# Tuning a minibinder against a HAD-type hydrolase

The target was a TIGR01459 family HAD-type hydrolase from Alphaproteobacteria.

Target sequence: MHELSSRYPVWFCDIWGVVHDGHTPNPATSDTLSRHRANGGIVILVTNSPRSNVGVEKQIAAIGVPRATHDAIVTSGDVTRTLIEEHGGGRIFHLGPERDHSIFEGLDVQRVPLDDAKAVLCTGLFNDRTETPDDYRELLASIKSRDLEMICANPDKIVRIGSRILFCAGALADAYQGSAARF

Starting binder sequence: FSFSNSFSSHSLLKRMFKRAFKRFGLEIDSEDELEKIAKAFKESKKKGKDGKSIFMIDPDGDVKILFISR

Predicted starting complex, target first:
């Protein structure tokens, strides 16, 4: 362990299914990551979540992931905010649940209805516990008919929570591309 | 300027690594290095039986994967 910590000072670890299972932290992972940091190493948690690093920090703390496991969290949400800023602002339709609205905080963009939008930000299904990508066929067709680009803030297609499979934004992005060929 | 609607998991993962490397002072920012690292990380997630791995990167961009046993 000490040799690995010395040779490889920076460790990256995915969160979901590695650090916790959605309900309980993984004790072996937590011990390993905490020991690396105790030896002077750096641990960076990485996730495809559309939430900010602050939001994910609160989420994993609530699950019981010890703060000692990591130095930082880098999220798809953080990167997506940078991409939106590089886009130069504008009028964006948010395809996703209200809990993801914080991705827009501090950005020089307007969240608008689809009819007024110049681009779409997809963070997930409106209710991922009850819906599937098939429920979005008409909405996605409407978006495509307007020739709008879709920024996908969670490229995962599914997440497994216990025995359940929930669809993520990536599944909607795939369905969107499938509804109109990009070739 | 237009966004491609091909924001793949791979592209976002490269940007996430680049952001992390920059924050912690690692000079790993070439597209070839980021591509290699992102591909290795994504494949390690798919190939692990229980999916529990730690992705270790040295300052030269060389990758080692530690599999956490149950």
């Amino acid at each position: 362990m000490h040799e690995l910590s010395s040779r490889y000072p920076v460790w990256f670890c995915d969160i979901w299914g590695v650090v916790h299972d959605g309900h309980t932290p993984n004790p072996a992972t937590s011990d390993t990551l905490s020991r690396h940091r105790a030896n002077g190493g750096i641990v960076i948690l990485v996730t495809n979540s559309p939430r900010s690093n602050v939001g994910v920090e609160k989420q994993i703390a609530a699950i019981g992931v010890p703060r000692a496991t990591h130095d930082a969290i880098v999220t798809s949400g953080d990167v997506t905010r940078t991409l939106i800023e590089e886009h130069g602002g504008g009028r964006i339709f948010h395809l996703g649940p209200e809990r993801d609205h914080s991705i827009f905080e501090g950005l020089d963009v307007q969240r608008v209805p689809l009819d007024d939008a110049k681009a779409v930000l997809c963070t997930g299904l409106f209710n991922d516990r009850t819906e599937t990508p098939d429920d979005y066929r008409e909405l996605l067709a409407s978006i495509k008919s307007r020739d709008l680009e879709m920024i996908c803030a969670n490229p995962d297609k599914i997440v497994r929570i216990g025995s359940r499979i929930l669809f993520c934004a990536g599944a909607l992005a795939d369905a969107y591309q499938g509804s109109a060929a990009r070739f | 300027f237009s966004f491609s609607n091909s924001f793949s998991s791979h592209s976002l993962l490269k940007r996430m690594f680049k952001r992390a490397f920059k924050r912690f002072g690692l000079e790993i920012d070439s597209e070839d290095e980021l591509e290699k690292i992102a591909k290795a990380f994504k494949e390690s997630k798919k190939k692990g039986k229980d999916g529990k791995s730690i992705f270790m990167i040295d300052p030269d961009g060389d990758v080692k994967i530690l599999f956490i046993s149950r």

All structures and changes in binding were computed, and none was checked by experiment.

## Candidate 1: F7S+M56L

F7S+M56L left predicted affinity about the same, so the starting design remained the current lead. Serine in the binder's first helix gave up the contacts of F7 with target L83 and I151. On the first strand, L56 kept target Y8 and W11 and added L4, so a gain may have offset a loss.

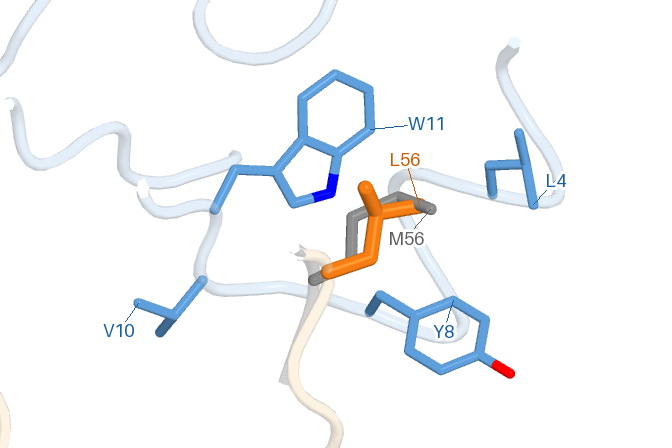
M56L beside target L4, Y8 and W11, with the old side chain gray, the new one orange and target residues blue. These views use one predicted model apiece and draw its polar contacts as dashes; the text follows the consensus of the predictions, so the two can differ.

## Candidate 2: L12M

L12M was predicted to boost binding and became the current lead. In the second helix, leucine had rested against target P155, whereas methionine also reached S76 and V79. Its longer, flexible side chain probably fitted this patch better, although binder F3 lost target H87 and E149.

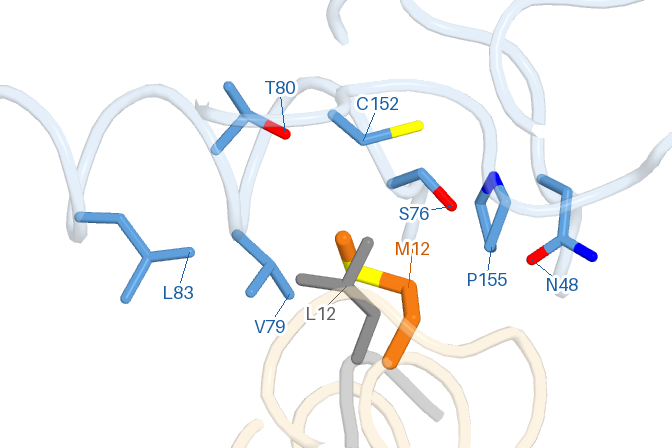
L12M with target S76, V79 and P155.

## Candidate 3: R23L+I68L

R23L+I68L ranked level with the current lead and was not kept. Binder position 23, in the second helix, only grazed the target with either side chain. On the second strand, L68 traded target A28 and T32 for T29, apparently relocating the contact without improving it.

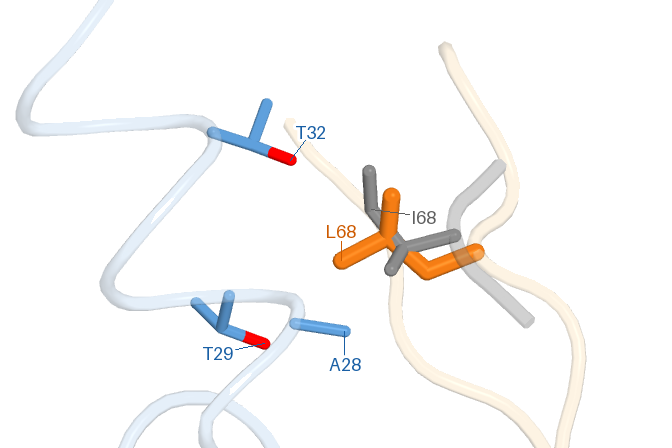
I68L with target A28, T29 and T32.

## Candidate 4: S9N+M12L

With S9N+M12L, predicted affinity was lower, and the pair was dropped. Binder N9 still met target P155, and L12 retained target S76, V79 and P155, so the contacts did not explain the decline. Its direction agreed with the earlier preference for methionine, though S9N may have contributed.

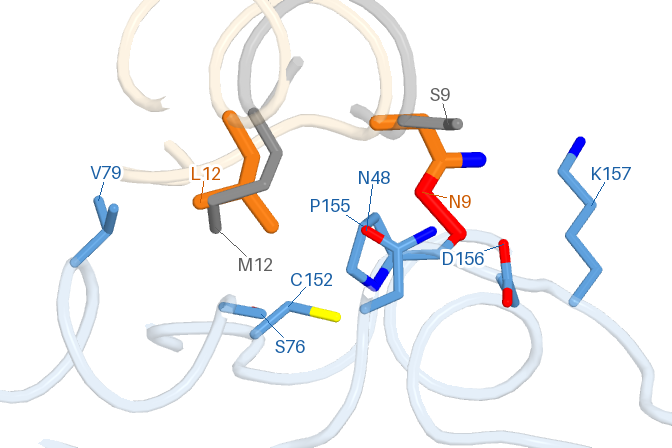
S9N and M12L near target S76, V79 and P155.

## Candidate 5: F21L+I68L

F21L+I68L was predicted to destabilize the complex and was set aside. In the second helix, L21 still touched target F12, but without an aromatic ring. Binder L68 again shifted to target T29, and binder F7 lost target I151. Poorer packing against F12 was a plausible cause, but F21L was never tested alone.

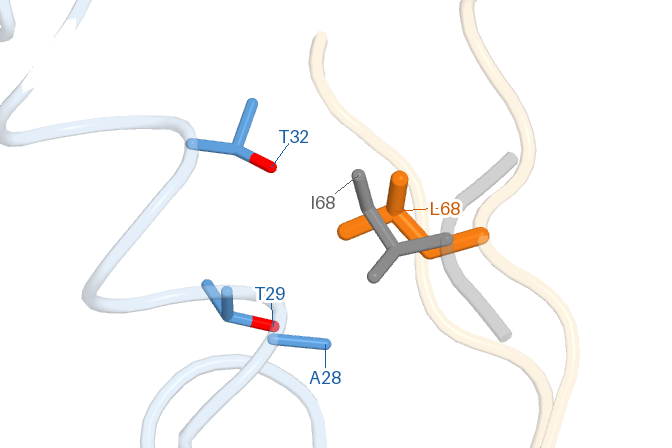
I68L alongside target A28, T29 and T32.

## Candidate 6: G51Y+D58M

G51Y+D58M ranked far worse than the current lead. On the first strand, M58 kept target Y8 but lost the salt bridge that aspartate had made with target R7. Loop residue G51 had brushed target G17 and V18, while tyrosine found no stable partner. Losing either the charge pair or glycine's backbone freedom could have been costly.

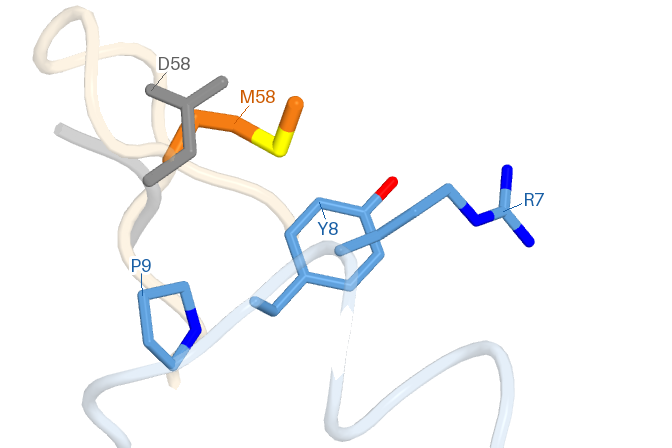
D58M with target R7, Y8 and P9.

## Candidate 7: F17N+K64M

F17N+K64M was predicted to diminish binding sharply. In the current lead, F17 of the second helix lay against target F12, and K64 of the second strand against target L4 and Y8. The candidate could not be placed reliably, leaving its contacts unknown. Polar asparagine may have been a poor partner for the target's nonpolar ring.

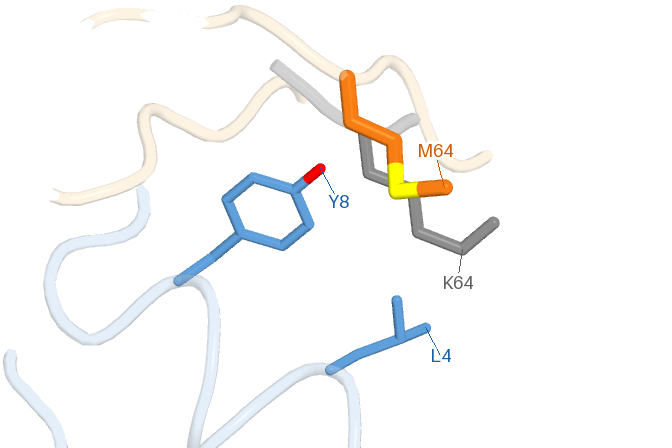
K64M with target L4 and Y8.

## Candidate 8: I54L

I54L alone made predicted affinity much lower. On the first strand, isoleucine had contacted target W11, T32 and L33. Leucine kept W11 and reached target C13 but lost both helical residues, and binder M56 lost target L4. Because the two side chains are isomers, shape probably mattered, along with the preference of β-branched residues for strands.

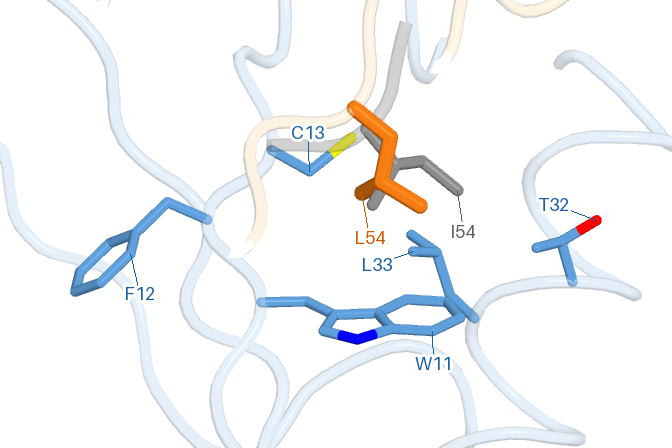
I54L among target W11, C13, T32 and L33.

## Candidate 9: F7A+A20G

F7A+A20G had little net effect on predicted binding and was not retained. Binder F7 had packed against target I151, and A20, in the second helix, against target F12 and I44. Their smaller replacements made only glancing contacts. A new salt bridge from binder K45 to target D156 may have compensated.

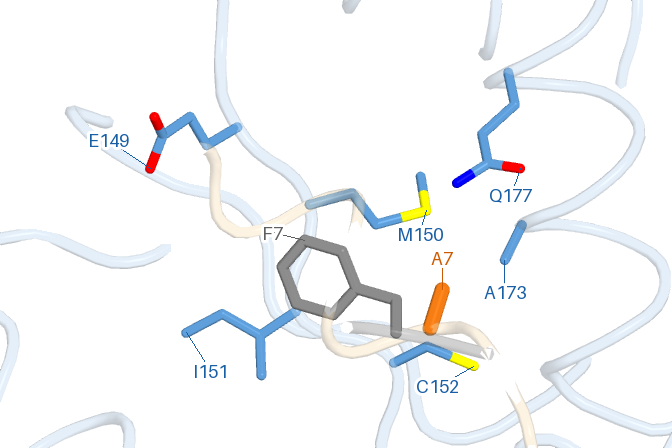
F7A near target I151, C152, A173 and Q177.

## Candidate 10: K52W+D62V

K52W+D62V was predicted to destabilize the complex greatly. On the first strand, W52 exchanged target N26 for V18 and T29, while V62 on the second strand forfeited a salt bridge to target R7. Binder I54 also lost target T32 and L33, and binder D58 stopped packing against R7. Both regions had been disturbed in earlier large declines, so either substitution could have been responsible.

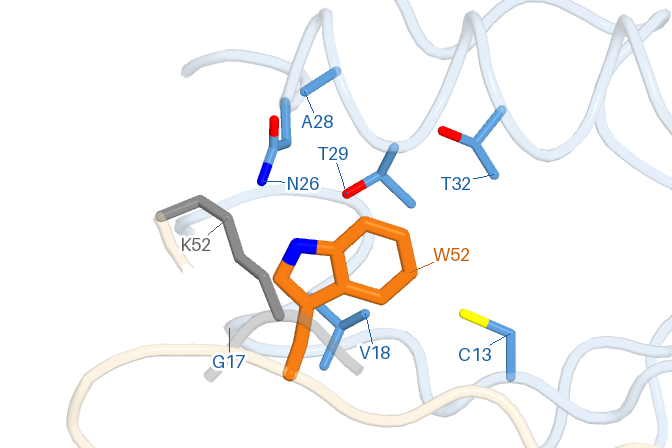
K52W with target V18, N26 and T29.

## Candidate 11: R15N+F17Y

R15N+F17Y ranked far worse, leaving the current lead in place. In the second helix, R15 had lain along target V79 and L83, and F17 against target F12. No dependable bound structure emerged. Asparagine lacks arginine's long aliphatic stem, and tyrosine adds a hydroxyl that is costly to bury, so both may have suited these nonpolar partners poorly.

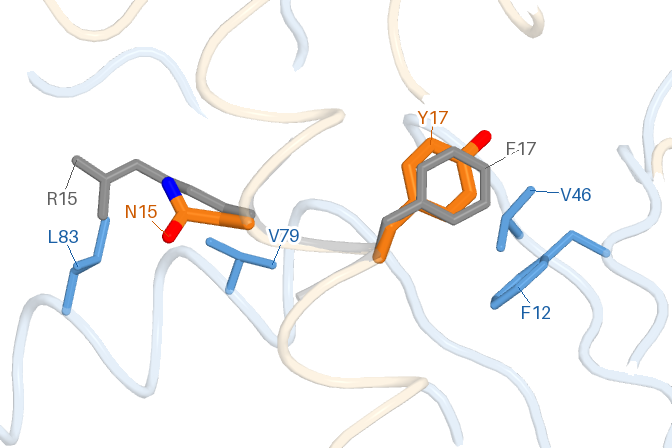
R15N and F17Y with target F12, V79 and L83.

## Candidate 12: F1Y+M16W

For F1Y+M16W, predicted affinity was far lower. The binder's terminal F1 had only skimmed target E149, whereas M16 in the second helix sat among target T47, V74, T75 and V79. Tryptophan may have been too bulky there, but the modelled placement was too uncertain to show this.

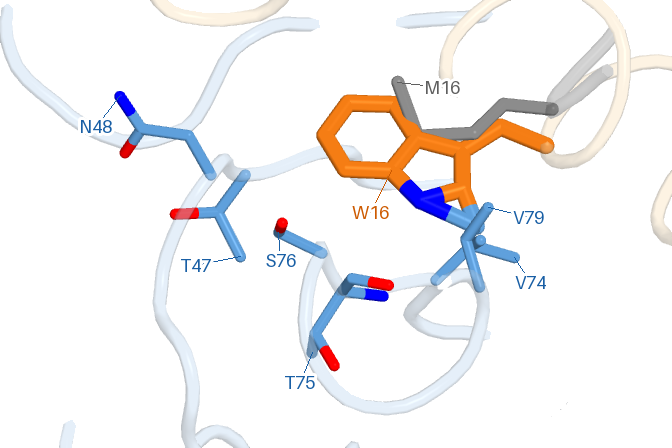
M16W among target T47, V74, T75 and V79.

## Candidate 13: F3L+I57V

F3L+I57V was predicted to stabilize the complex and joined L12M in the current lead. In the first helix, F3 had by now no lasting contact, while L3 reached target I151. On the first strand, V57 preserved the backbone hydrogen bond to target V10 and the packing against target F12. Binder F41 lost target D14. The gain could have come from the new nonpolar contact, an easier fit for valine, or both.

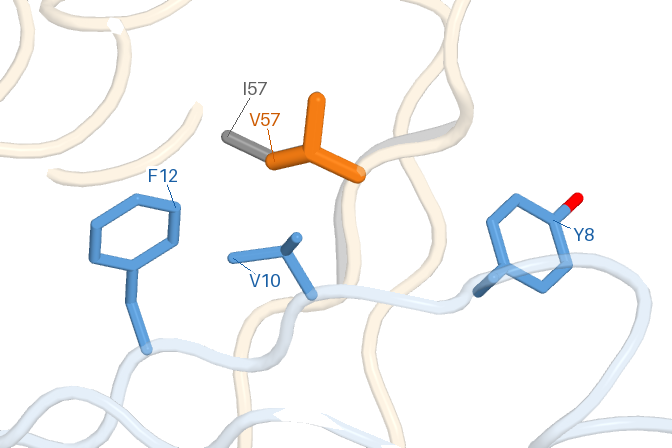
I57V with target Y8, V10 and F12.

## Candidate 14: R15L+M56L

R15L+M56L ranked worse and was discarded. Binder L15 held target V79 but no longer reached L83. L56 kept methionine's partners, target L4, Y8 and W11, and binder L66 gained W11. Leucine's shorter reach at position 15 may have mattered, though the pairing left this unproven.

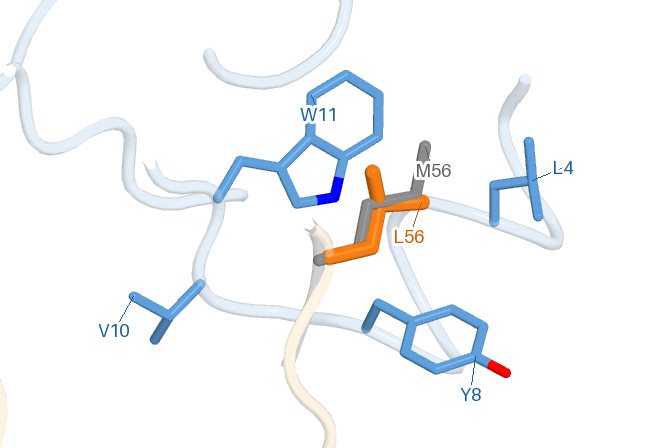
M56L with target L4, Y8, V10 and W11.

## Candidate 15: F55L+K64H

Predicted affinity was higher with F55L+K64H, and both substitutions entered the current lead. On the first strand, L55 maintained the backbone hydrogen bond and packing with target F12, while H64 kept target Y8 but lost L4. Elsewhere, binder F7 gained target A173, binder F41 regained target D14, and binder R15 lost target L83. The local contacts offered no clear explanation, and the binder may have settled differently as a whole.

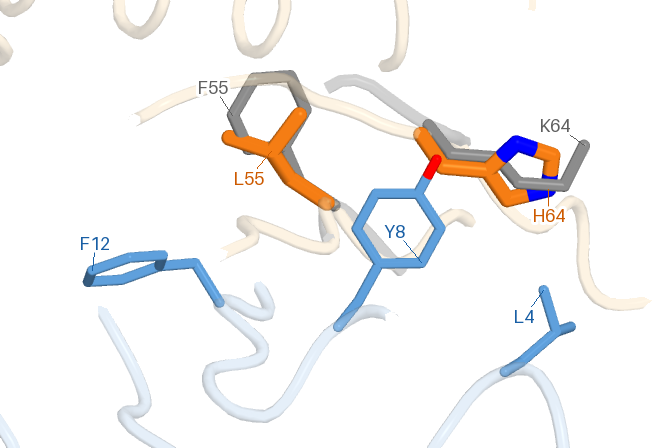
F55L and K64H with target L4, Y8 and F12.

## Candidate 16: F17I+F41Y

F17I+F41Y was predicted to diminish binding and was not adopted. Binder I17 still touched target F12. In the third helix, Y41 swapped packing against target D14 and V46 for contact with F12 and a hydrogen bond to the D14 backbone. Binder S9 lost target P155, and binder L26 lost target V10. The added hydrogen bond apparently did not outweigh the altered packing.

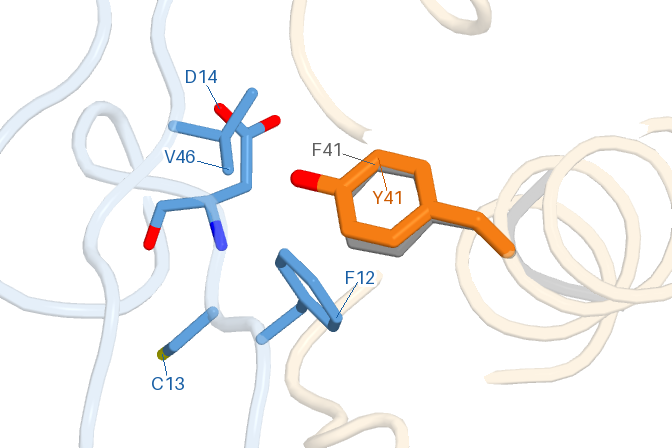
F41Y with target F12, D14 and V46.

## Candidate 17: F41Y+M56L

F41Y+M56L ranked about even, so the current lead stood. This time Y41 bonded to the backbone of target D14 while still packing against D14 and V46. L56 retained target L4, Y8 and W11. A new hydrogen bond may bring little when its partners must first shed water.

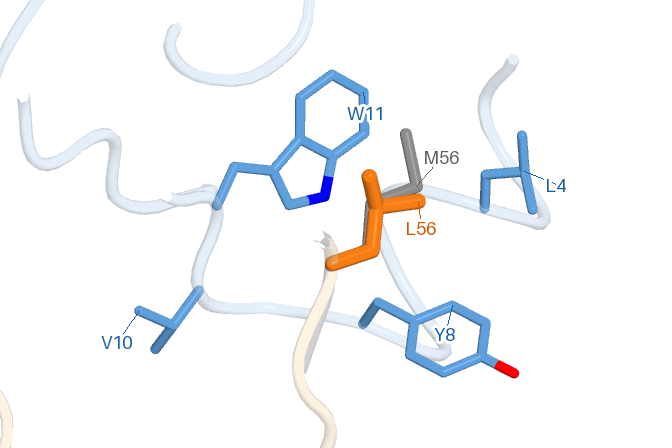
M56L next to target L4, Y8 and W11.

## Candidate 18: S8R+F17I

S8R+F17I gave lower predicted affinity and was dropped. In a binder loop, S8 had grazed target P155, and arginine added only a faint touch on target Q177. Binder I17 kept target F12, but binder L26 again lost target V10, and binder F7 lost target M150 and A173. The repeated decline with F17I suggested a preference for phenylalanine without isolating it.

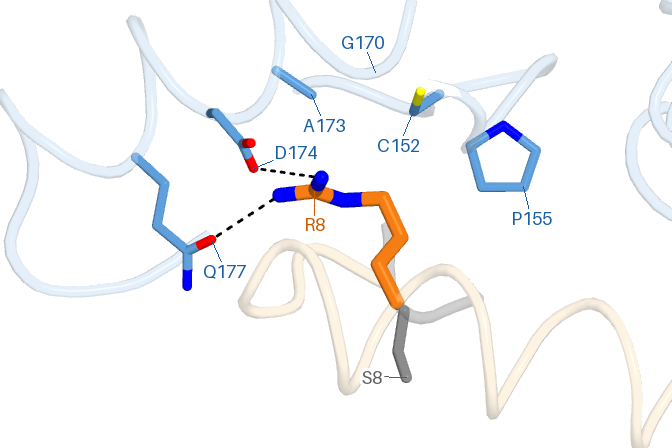
S8R near target P155, A173 and Q177.

## The final design

Candidate 15 was the best overall. It carried F3L+L12M+F55L+I57V+K64H, ranked far better than the starting binder and had a confidently predicted interface.

Final sequence: FSLSNSFSSHSMLKRMFKRAFKRFGLEIDSEDELEKIAKAFKESKKKGKDGKSILMVDPDGDVHILFISR

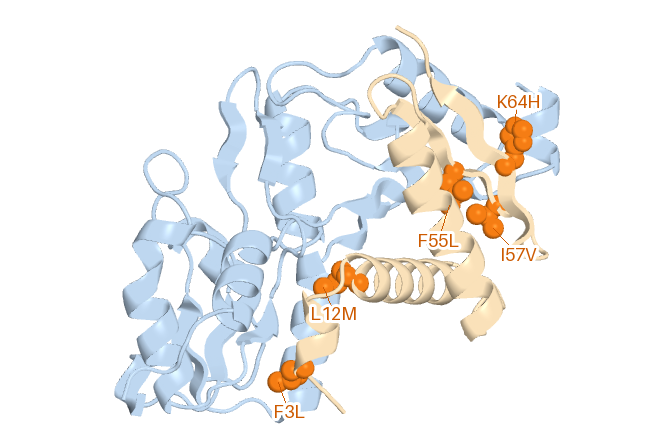
The final complex, with the target pale blue, the binder pale orange and the substituted side chains as orange spheres.

## What this target wants from a binder

The predictions favored a binder strand paired with the target's own, through backbone hydrogen bonds from positions 55 and 57 to target F12 and V10. Leucine and valine sufficed there. Nearby, the preferred design had β-branched I54 against target W11, T32 and L33, a nonpolar residue at 56, acidic D58 opposite target R7, and H64 against target Y8.

The binder's second helix supplied a broad, mostly nonpolar face. Flexible M12 and M16 flanked target V79, F17 and F21 met target F12, and F24 covered target I42 and I44. Long R15 and R19 reached target V79 and T82, respectively. Beyond that helix, nonpolar L3 and F7 covered target I151, while F41 and basic K45 engaged target D14.

The clearest lessons came from single substitutions, which favored methionine over leucine at 12 and isoleucine over leucine at 54. Paired substitutions argued more tentatively against replacing F17 or F21, shortening R15, adding bulk at 16, 51 or 52, or removing the acids facing target R7. Overall, the predictions favored modest adjustments of side-chain shape that preserved the strand pairing and its nonpolar surroundings.